# Substitutions in a nanobody directed at a thyroglobulin type-1 domain-containing protein

The target was a thyroglobulin type-1 domain-containing protein from Pseudomonadota, possibly a single domain of it.

Target sequence: MKNLVLGMLLMPCLLWASDPQLSEQFITESIIQESIANYPRKCPCPYNLASNGAKCGRRSAYTRQNGYAPLCYSKDVTPAMIQGWKKRHLTNKPIQ

Starting nanobody sequence: EVQLVESGGGLVQPGGSLRLSCAASGRTFGLYAMAWFRQAPGQEREFVAGIVGPTDRTLYADSVRGRFTNSRDNSKNTLYLQMNSLRAEDTAVYYCAAAADPNRYQINNPNVYDYWGQGTLVTVSS

This is the structural model for those sequences.
Amino acid sequence: MKNLVLGMLLMPCLLWASDPQLSEQFITESIIQESIANYPRKCPCPYNLASNGAKCGRRSAYTRQNGYAPLCYSKDVTPAMIQGWKKRHLTNKPIQ
Amino acid sequence: EVQLVESGGGLVQPGGSLRLSCAASGRTFGLYAMAWFRQAPGQEREFVAGIVGPTDRTLYADSVRGRFTNSRDNSKNTLYLQMNSLRAEDTAVYYCAAAADPNRYQINNPNVYDYWGQGTLVTVSS
């Protein structure tokens, strides 16, 4: 009659918090890295390194507004981008 | 489906100002980028100004930087272009464009945009 209920309540919450593949923070960072990789030259983002090893800073595409709009920070990522990432990476075929 | 309707074009003297509006309607949630393009007679459509993402980062063609201001009122799904210090070379049909695709980073490329308005004519003449 005692102590059998206690162990079941803790398990589900911990499992969800520890799965990095399902976290929106992980997906957001993956989206940003894809945007950086798709930029055709050096210096998409301010924190990237130029050929001389210095940070790109204000020379980055992000800051120069040169007709490219790479994603560099979490605030640049939308819910639609997160959904698009999930479609590309969590299923190899449509669930139809 | 998204529909875009431009307004605010007209005739203005050099040095004058105009404000263009682009009203977006339909399924406007999730639009990533909106932009203004223009086309003068006999020329290709060229990028003027863009606004992207939830933080409304703005981009400008070099020919308009410092004279034009791009802004967006997301509560009304409306894009604005304030045009100051207008010149004869600014004469064109101005088009509003929008993109939902979050993977398109080259904002000055017309092929990035899925939706287009019908255009509004701006004439700058002395």

Residues are numbered sequentially along each chain, not by an antibody scheme. All structures and outcomes here were predicted by a model, and none was measured.

The site centered on a target loop running from Tyr62 to Leu71, flanked by helices carrying Asn38 and Met81. The nanobody's CDR3 formed backbone hydrogen bonds with target Gly67 and Ala69. CDR2 lay along the same loop, and CDR1 reached target Leu71 and Met81. Each trial was compared with the baseline, the best design up to that point.

## Trial 1: Leu59→Tyr

This CDR2 substitution was computed to be neutral. Leucine had rested against target Gln65, Gly67, Tyr68 and Ala69, whereas tyrosine met only Gln65 and Ala69. The larger ring offered no evident advantage, and leucine stayed.

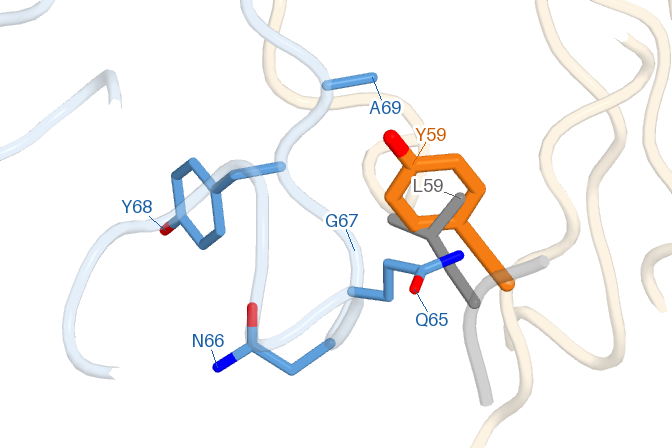
Leu59→Tyr beside target Gln65 through Ala69, with the old side chain gray, the new one orange and target residues blue. Throughout, dashed lines are the polar contacts of just the one model drawn; a bond that most other predictions lack is treated as absent in the text.

## Trial 2: Tyr32→Asp and Leu59→Asn

Together, these substitutions made little computed difference. In CDR1, Tyr32 had hydrogen-bonded to the backbone of target Ala69 and contacted Leu71 and Met81; the short aspartate only grazed Thr78 and Met81. Binder Asn59 gave up some packing but hydrogen-bonded to the backbone of target Asn66 and Gly67. Gains and losses may have canceled, and neither substitution was kept.

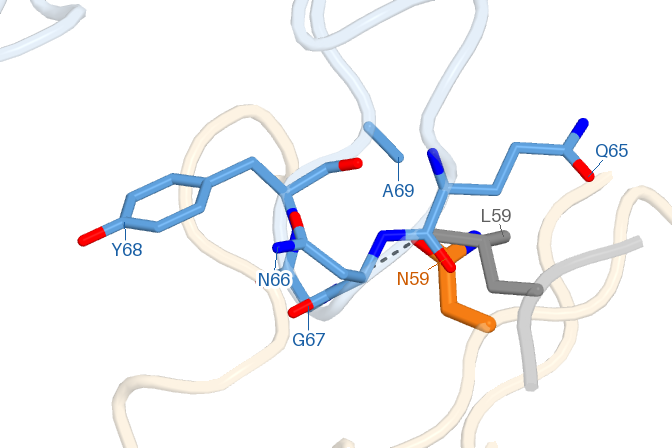
Leu59→Asn beside target Gln65 through Ala69.

## Trial 3: Tyr32→Trp and Tyr105→Phe

This pair was computed to be strongly favorable and became the baseline. Trp32 lost the tyrosine's hydrogen bond but lay against target Ala69, Leu71 and Met81, a nonpolar surface suited to an indole ring.

In CDR3, Phe105 lacked the hydroxyl that had bonded to the backbone of target Asn38. It left Pro40, gained Ser35, Ala69 and Pro70, and kept its backbone bond to Ala69. Nearby, binder Asn103 gained a hydrogen bond to target Asn38. Better nonpolar packing was a plausible explanation, though this trial could not divide the credit.

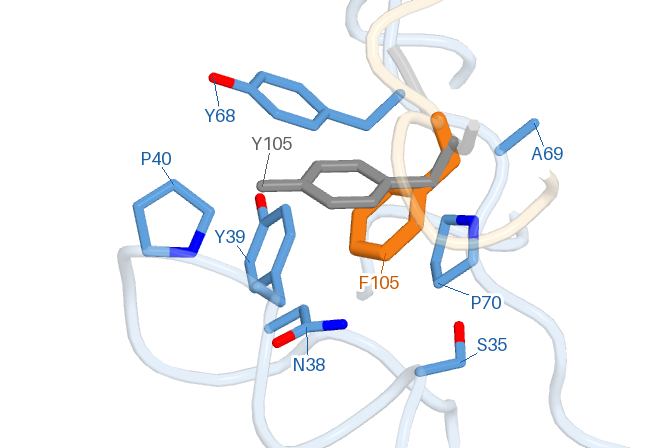
Tyr105→Phe among target Ser35, Asn38, Tyr39, Pro40, Tyr68, Ala69 and Pro70.

## Trial 4: Asn103→Gln

Lengthening this CDR3 side chain was computed to be favorable. Asparagine had hydrogen-bonded to target Glu34 and Asn38. Glutamine instead bonded to the backbone of Ile31 and Ser35 while resting against Glu34 and Ser35. The extra methylene probably let the amide reach the helix backbone, and Gln103 joined the baseline.

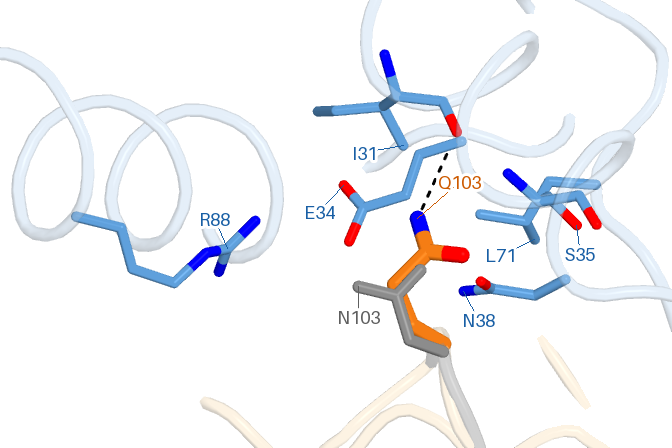
Asn103→Gln near target Ile31, Glu34, Ser35 and Asn38.

## Trial 5: Phe105→Tyr

Restoring the hydroxyl was computed to be strongly unfavorable. Tyrosine hydrogen-bonded to the backbone of target Asn38 and Tyr39 and regained Pro40, but lost its packing against Ser35, Ala69 and Pro70. Added hydrogen bonds need not repay the cost of removing a polar group from water or shifting a ring. Phenylalanine stayed, and the result suggested that it had contributed to the gain in trial 3.

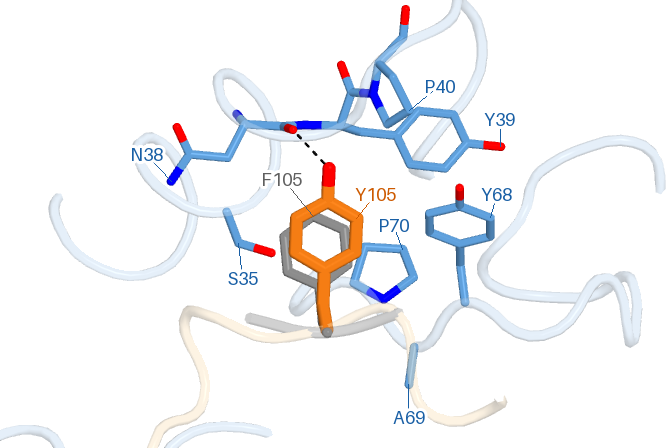
Phe105→Tyr among target Ser35, Asn38, Tyr39, Pro40, Tyr68, Ala69 and Pro70.

## Trial 6: Gln103→Ser and Phe105→Tyr

The computed effect was strongly unfavorable, and the pair was discarded. Ser103, apparently too short to reach the target helix, made no lasting contact. Tyr105 again bonded to the backbone of target Asn38 and lost Ser35, although it retained Pro70. Because the tyrosine alone had been so costly, serine's share was uncertain.

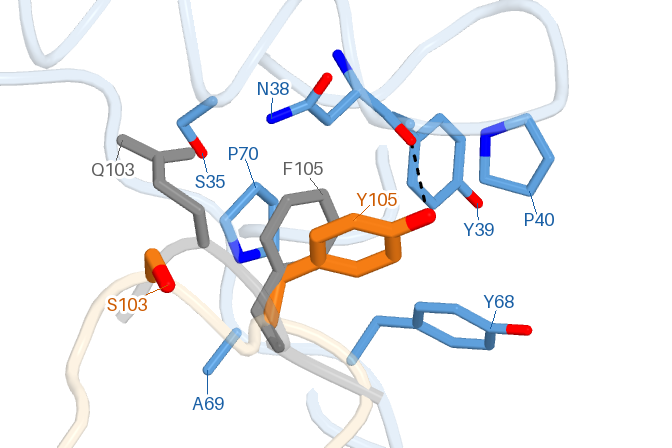
Phe105→Tyr with Gln103→Ser, near target Ser35, Asn38, Tyr39 and Tyr68 through Pro70.

## Trial 7: Arg57→Gln and Leu59→Ser

These CDR2 substitutions were computed to be highly unfavorable and were dropped. The model could no longer place the nanobody reliably. In the baseline, Arg57 had lain against target Tyr62 and hydrogen-bonded to the backbone of Pro70, while Leu59 covered Gln65 and Gly67. Position 59 had tolerated other residues, making the loss of arginine's reach the likelier cause, but it was not tested alone.

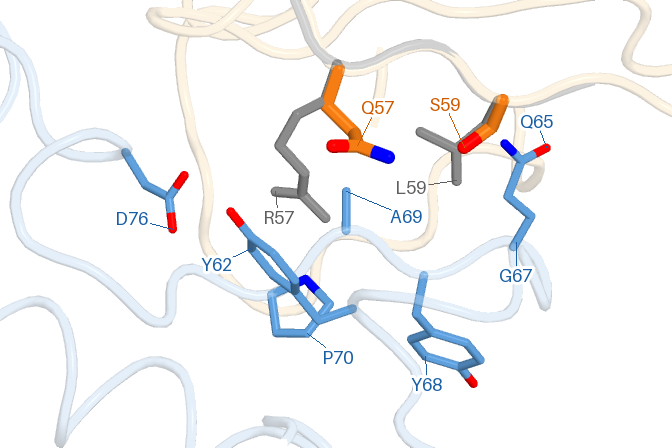
Arg57→Gln and Leu59→Ser, superimposed on the baseline pose near target Tyr62, Gln65, Gly67 and Pro70.

## Trial 8: Pro102→Lys

Lysine here was computed to be strongly unfavorable, leaving the binding mode uncertain. Pro102 had held CDR3 against target Met81. A flexible, charged residue may have both loosened the loop and matched this nonpolar neighbor poorly. Proline was retained.

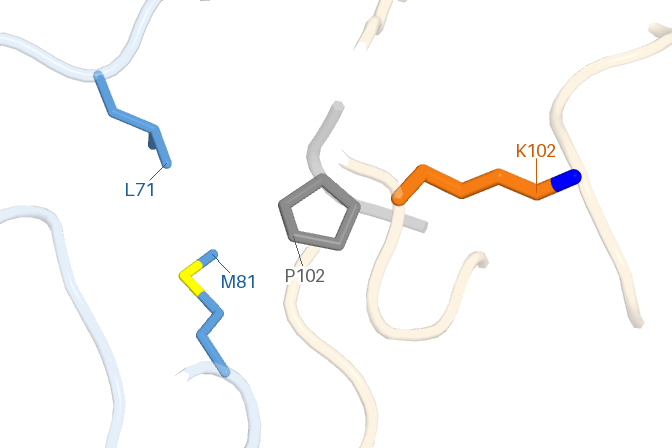
Pro102→Lys near target Leu71 and Met81.

## Trial 9: Phe105→Tyr and Asn108→Gly

This combination was also computed to be very unfavorable and was set aside. No dependable arrangement of the complex emerged. Binder Asn108 had contacted target Gly67 and shared a backbone hydrogen bond with it. Glycine might have made this part of CDR3 too mobile, but Tyr105 could itself account for a large loss.

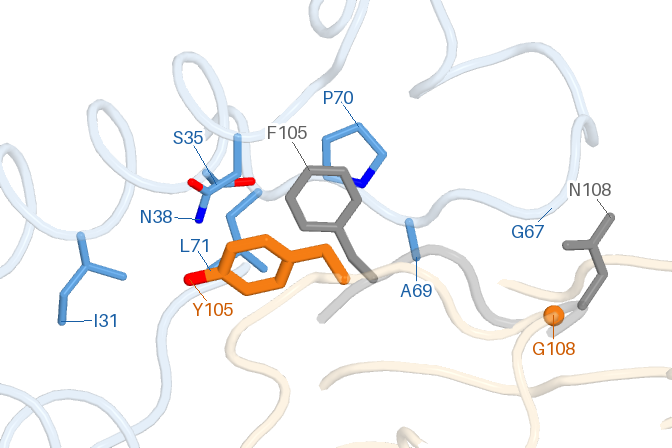
Phe105→Tyr and Asn108→Gly, with target Ser35, Asn38, Gly67, Ala69 and Pro70.

## Trial 10: Phe105→Tyr and Gln106→Leu

A large unfavorable change was computed, and the baseline stood. Binder Gln106 had rested against target Tyr68. Leucine could in principle pack against that ring, but the nanobody's placement was too uncertain to tell, and Tyr105 again obscured the second substitution's effect.

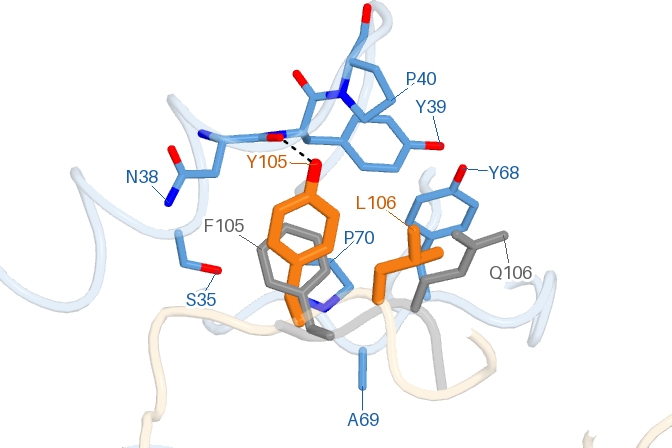
Phe105→Tyr and Gln106→Leu, with target Asn38, Tyr39 and Tyr68 through Pro70.

## Trial 11: Gln103→Ala and Asn108→Ser

These substitutions were computed to be unfavorable and were not adopted. Ala103 lost glutamine's hydrogen bonds to the target helix and only brushed Asn38. Ser108 preserved both the packing and the backbone bond with target Gly67. The contacts therefore pointed to the missing amide at position 103 as the probable cause.

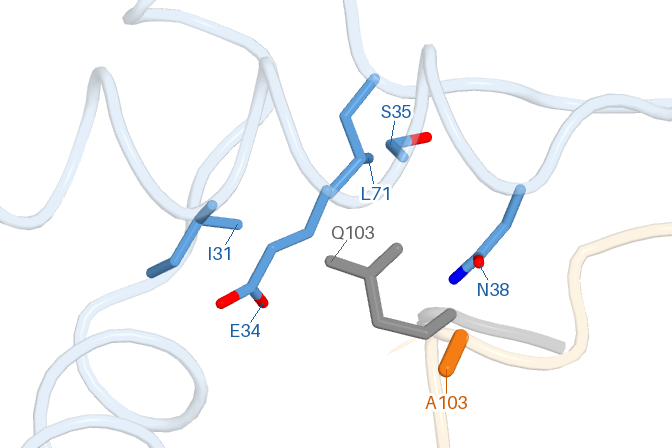
Gln103→Ala near target Ile31, Glu34, Ser35 and Asn38.

## Trial 12: Thr58→Tyr

The bulkier CDR2 residue was computed to be strongly unfavorable. Threonine's backbone had hydrogen-bonded to target Gln65, which tyrosine scarcely contacted. Binder framework residues Tyr60 and Arg65 also lost their hydrogen bonds to that glutamine. The ring may have displaced this edge of the interface, and threonine stayed.

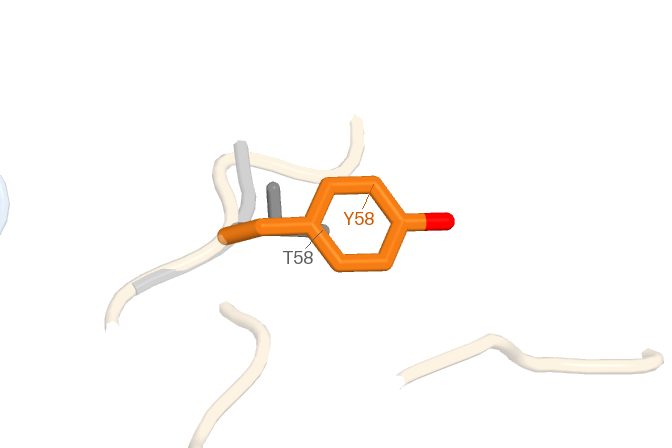
Thr58→Tyr, with no target residue near enough to be drawn.

## Trial 13: Phe105→Ile

Isoleucine was computed to be favorable and entered the baseline. It lost contact with target Ser35 but kept Asn38, Tyr39, Tyr68, Ala69 and Pro70, along with the backbone bond to Ala69. The backbone of binder Gln103 gained a hydrogen bond to target Asn38, while binder Trp32 and Ile107 gained packing against target Leu71 and Ala69, respectively. A compact nonpolar side chain may have let its neighbors settle closer.

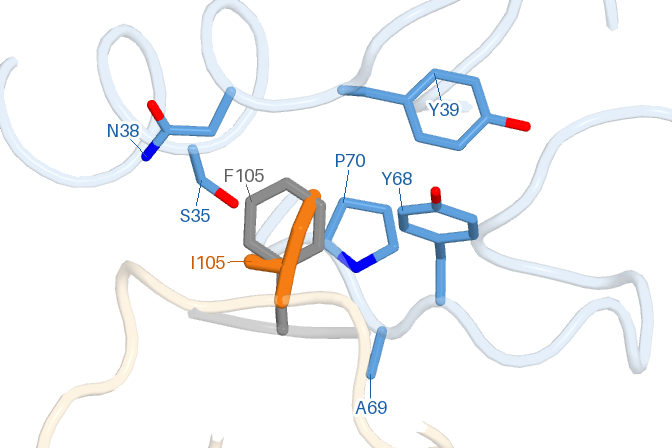
Phe105→Ile among target Ser35, Asn38, Tyr39, Tyr68, Ala69 and Pro70.

## Trial 14: Arg57→Tyr and Ile105→Lys

This pair was computed to be highly unfavorable and was discarded. The model found no convincing placement for the nanobody. Tyrosine removed the guanidinium group that had reached the backbone of target Pro70, and lysine put a charge where isoleucine had nestled by target Tyr39 and Tyr68. Either could have been responsible.

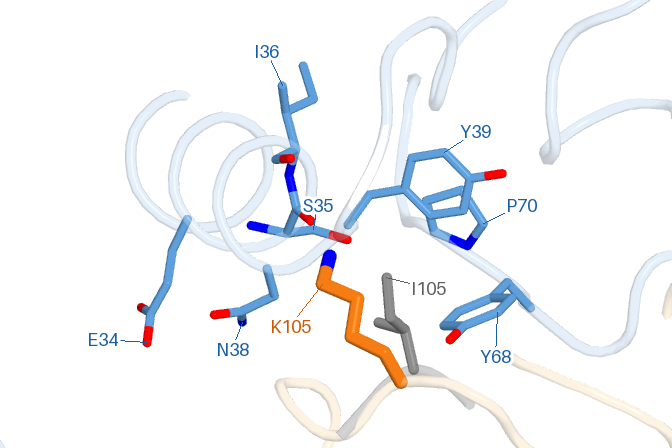
Ile105→Lys, superimposed on the baseline pose near target Ser35, Asn38, Tyr39, Tyr68 and Pro70.

## Trial 15: Ile105→Pro

Proline was computed to be unfavorable, so isoleucine remained. The backbone bond to target Ala69 survived, but packing shrank to Tyr68 alone. Nonpolar character was apparently insufficient without the reach to fill the space toward Asn38 and Tyr39.

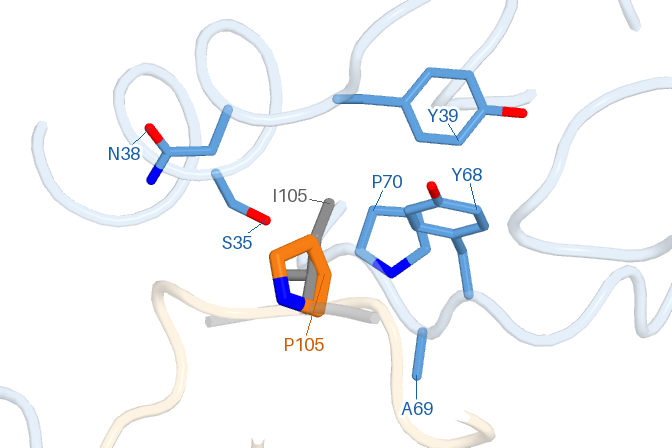
Ile105→Pro among target Ser35, Asn38, Tyr39, Tyr68, Ala69 and Pro70.

## Trial 16: Thr58→Ala

The computed outcome was essentially unchanged, and threonine was kept. Alanine preserved the backbone hydrogen bond to target Gln65. Taken with the tyrosine result, this suggested that position 58 worked through its main chain and accommodated small residues best.

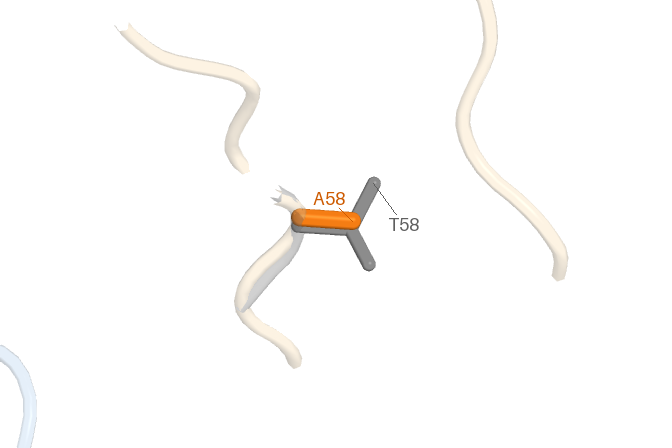
Thr58→Ala, with no target residue within drawing range.

## Trial 17: Gln106→Asn

Shortening this amide was computed to be neutral. Asparagine still rested against target Tyr68, so either length appeared adequate, although binder Leu59 lost contact with target Gly67. Glutamine stayed.

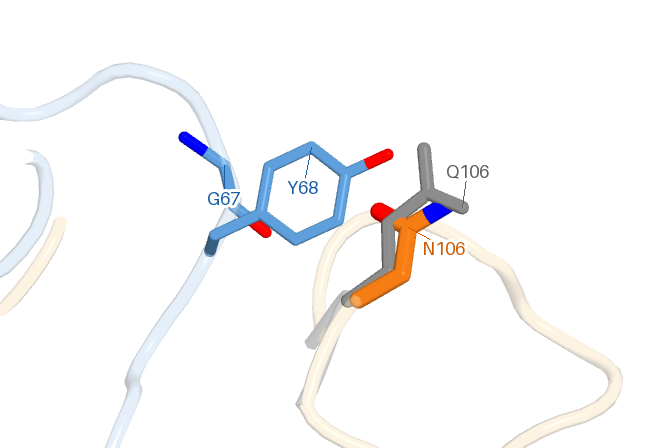
Gln106→Asn beside target Gly67 and Tyr68.

## The resulting design

The best design was the baseline from trial 13, carrying Tyr32→Trp, Asn103→Gln and Tyr105→Ile. It was computed to be far more favorable than the start, with a confidently modeled interface.

Final nanobody sequence: EVQLVESGGGLVQPGGSLRLSCAASGRTFGLWAMAWFRQAPGQEREFVAGIVGPTDRTLYADSVRGRFTNSRDNSKNTLYLQMNSLRAEDTAVYYCAAAADPQRIQINNPNVYDYWGQGTLVTVSS

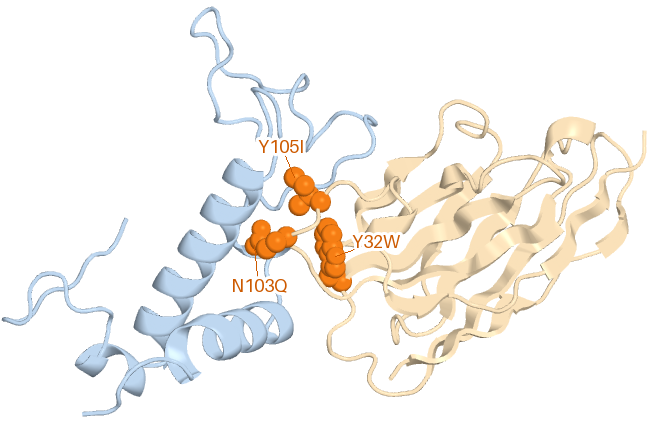
The final complex, with the target pale blue, the binder pale orange and the substituted side chains as orange spheres.

## What the target asks of a binder

The predictions favored a CDR3 whose backbone at positions 105, 107 and 108 paired with target Ala69 and Gly67. At binder position 105, they preferred a nonpolar side chain large enough to contact target Asn38, Tyr39, Tyr68 and Pro70. Isoleucine did best, followed by phenylalanine, while tyrosine and proline were disfavored. Position 103 did best with glutamine, whose amide reached the target backbone at Ile31 and Ser35.

Around this core, the favored design placed Trp32 and Pro102 against target Met81, although tryptophan's own contribution was never isolated. It also kept Arg57 beside target Tyr62 and Pro70, and both pairs that replaced this arginine fared badly. Binder position 58 favored a small residue that preserved the backbone bond to target Gln65, whereas positions 59 and 106 allowed some variation. The clearest things to avoid, by these predictions, were an aromatic hydroxyl at 105, lysine in place of Pro102 and a bulky ring at 58.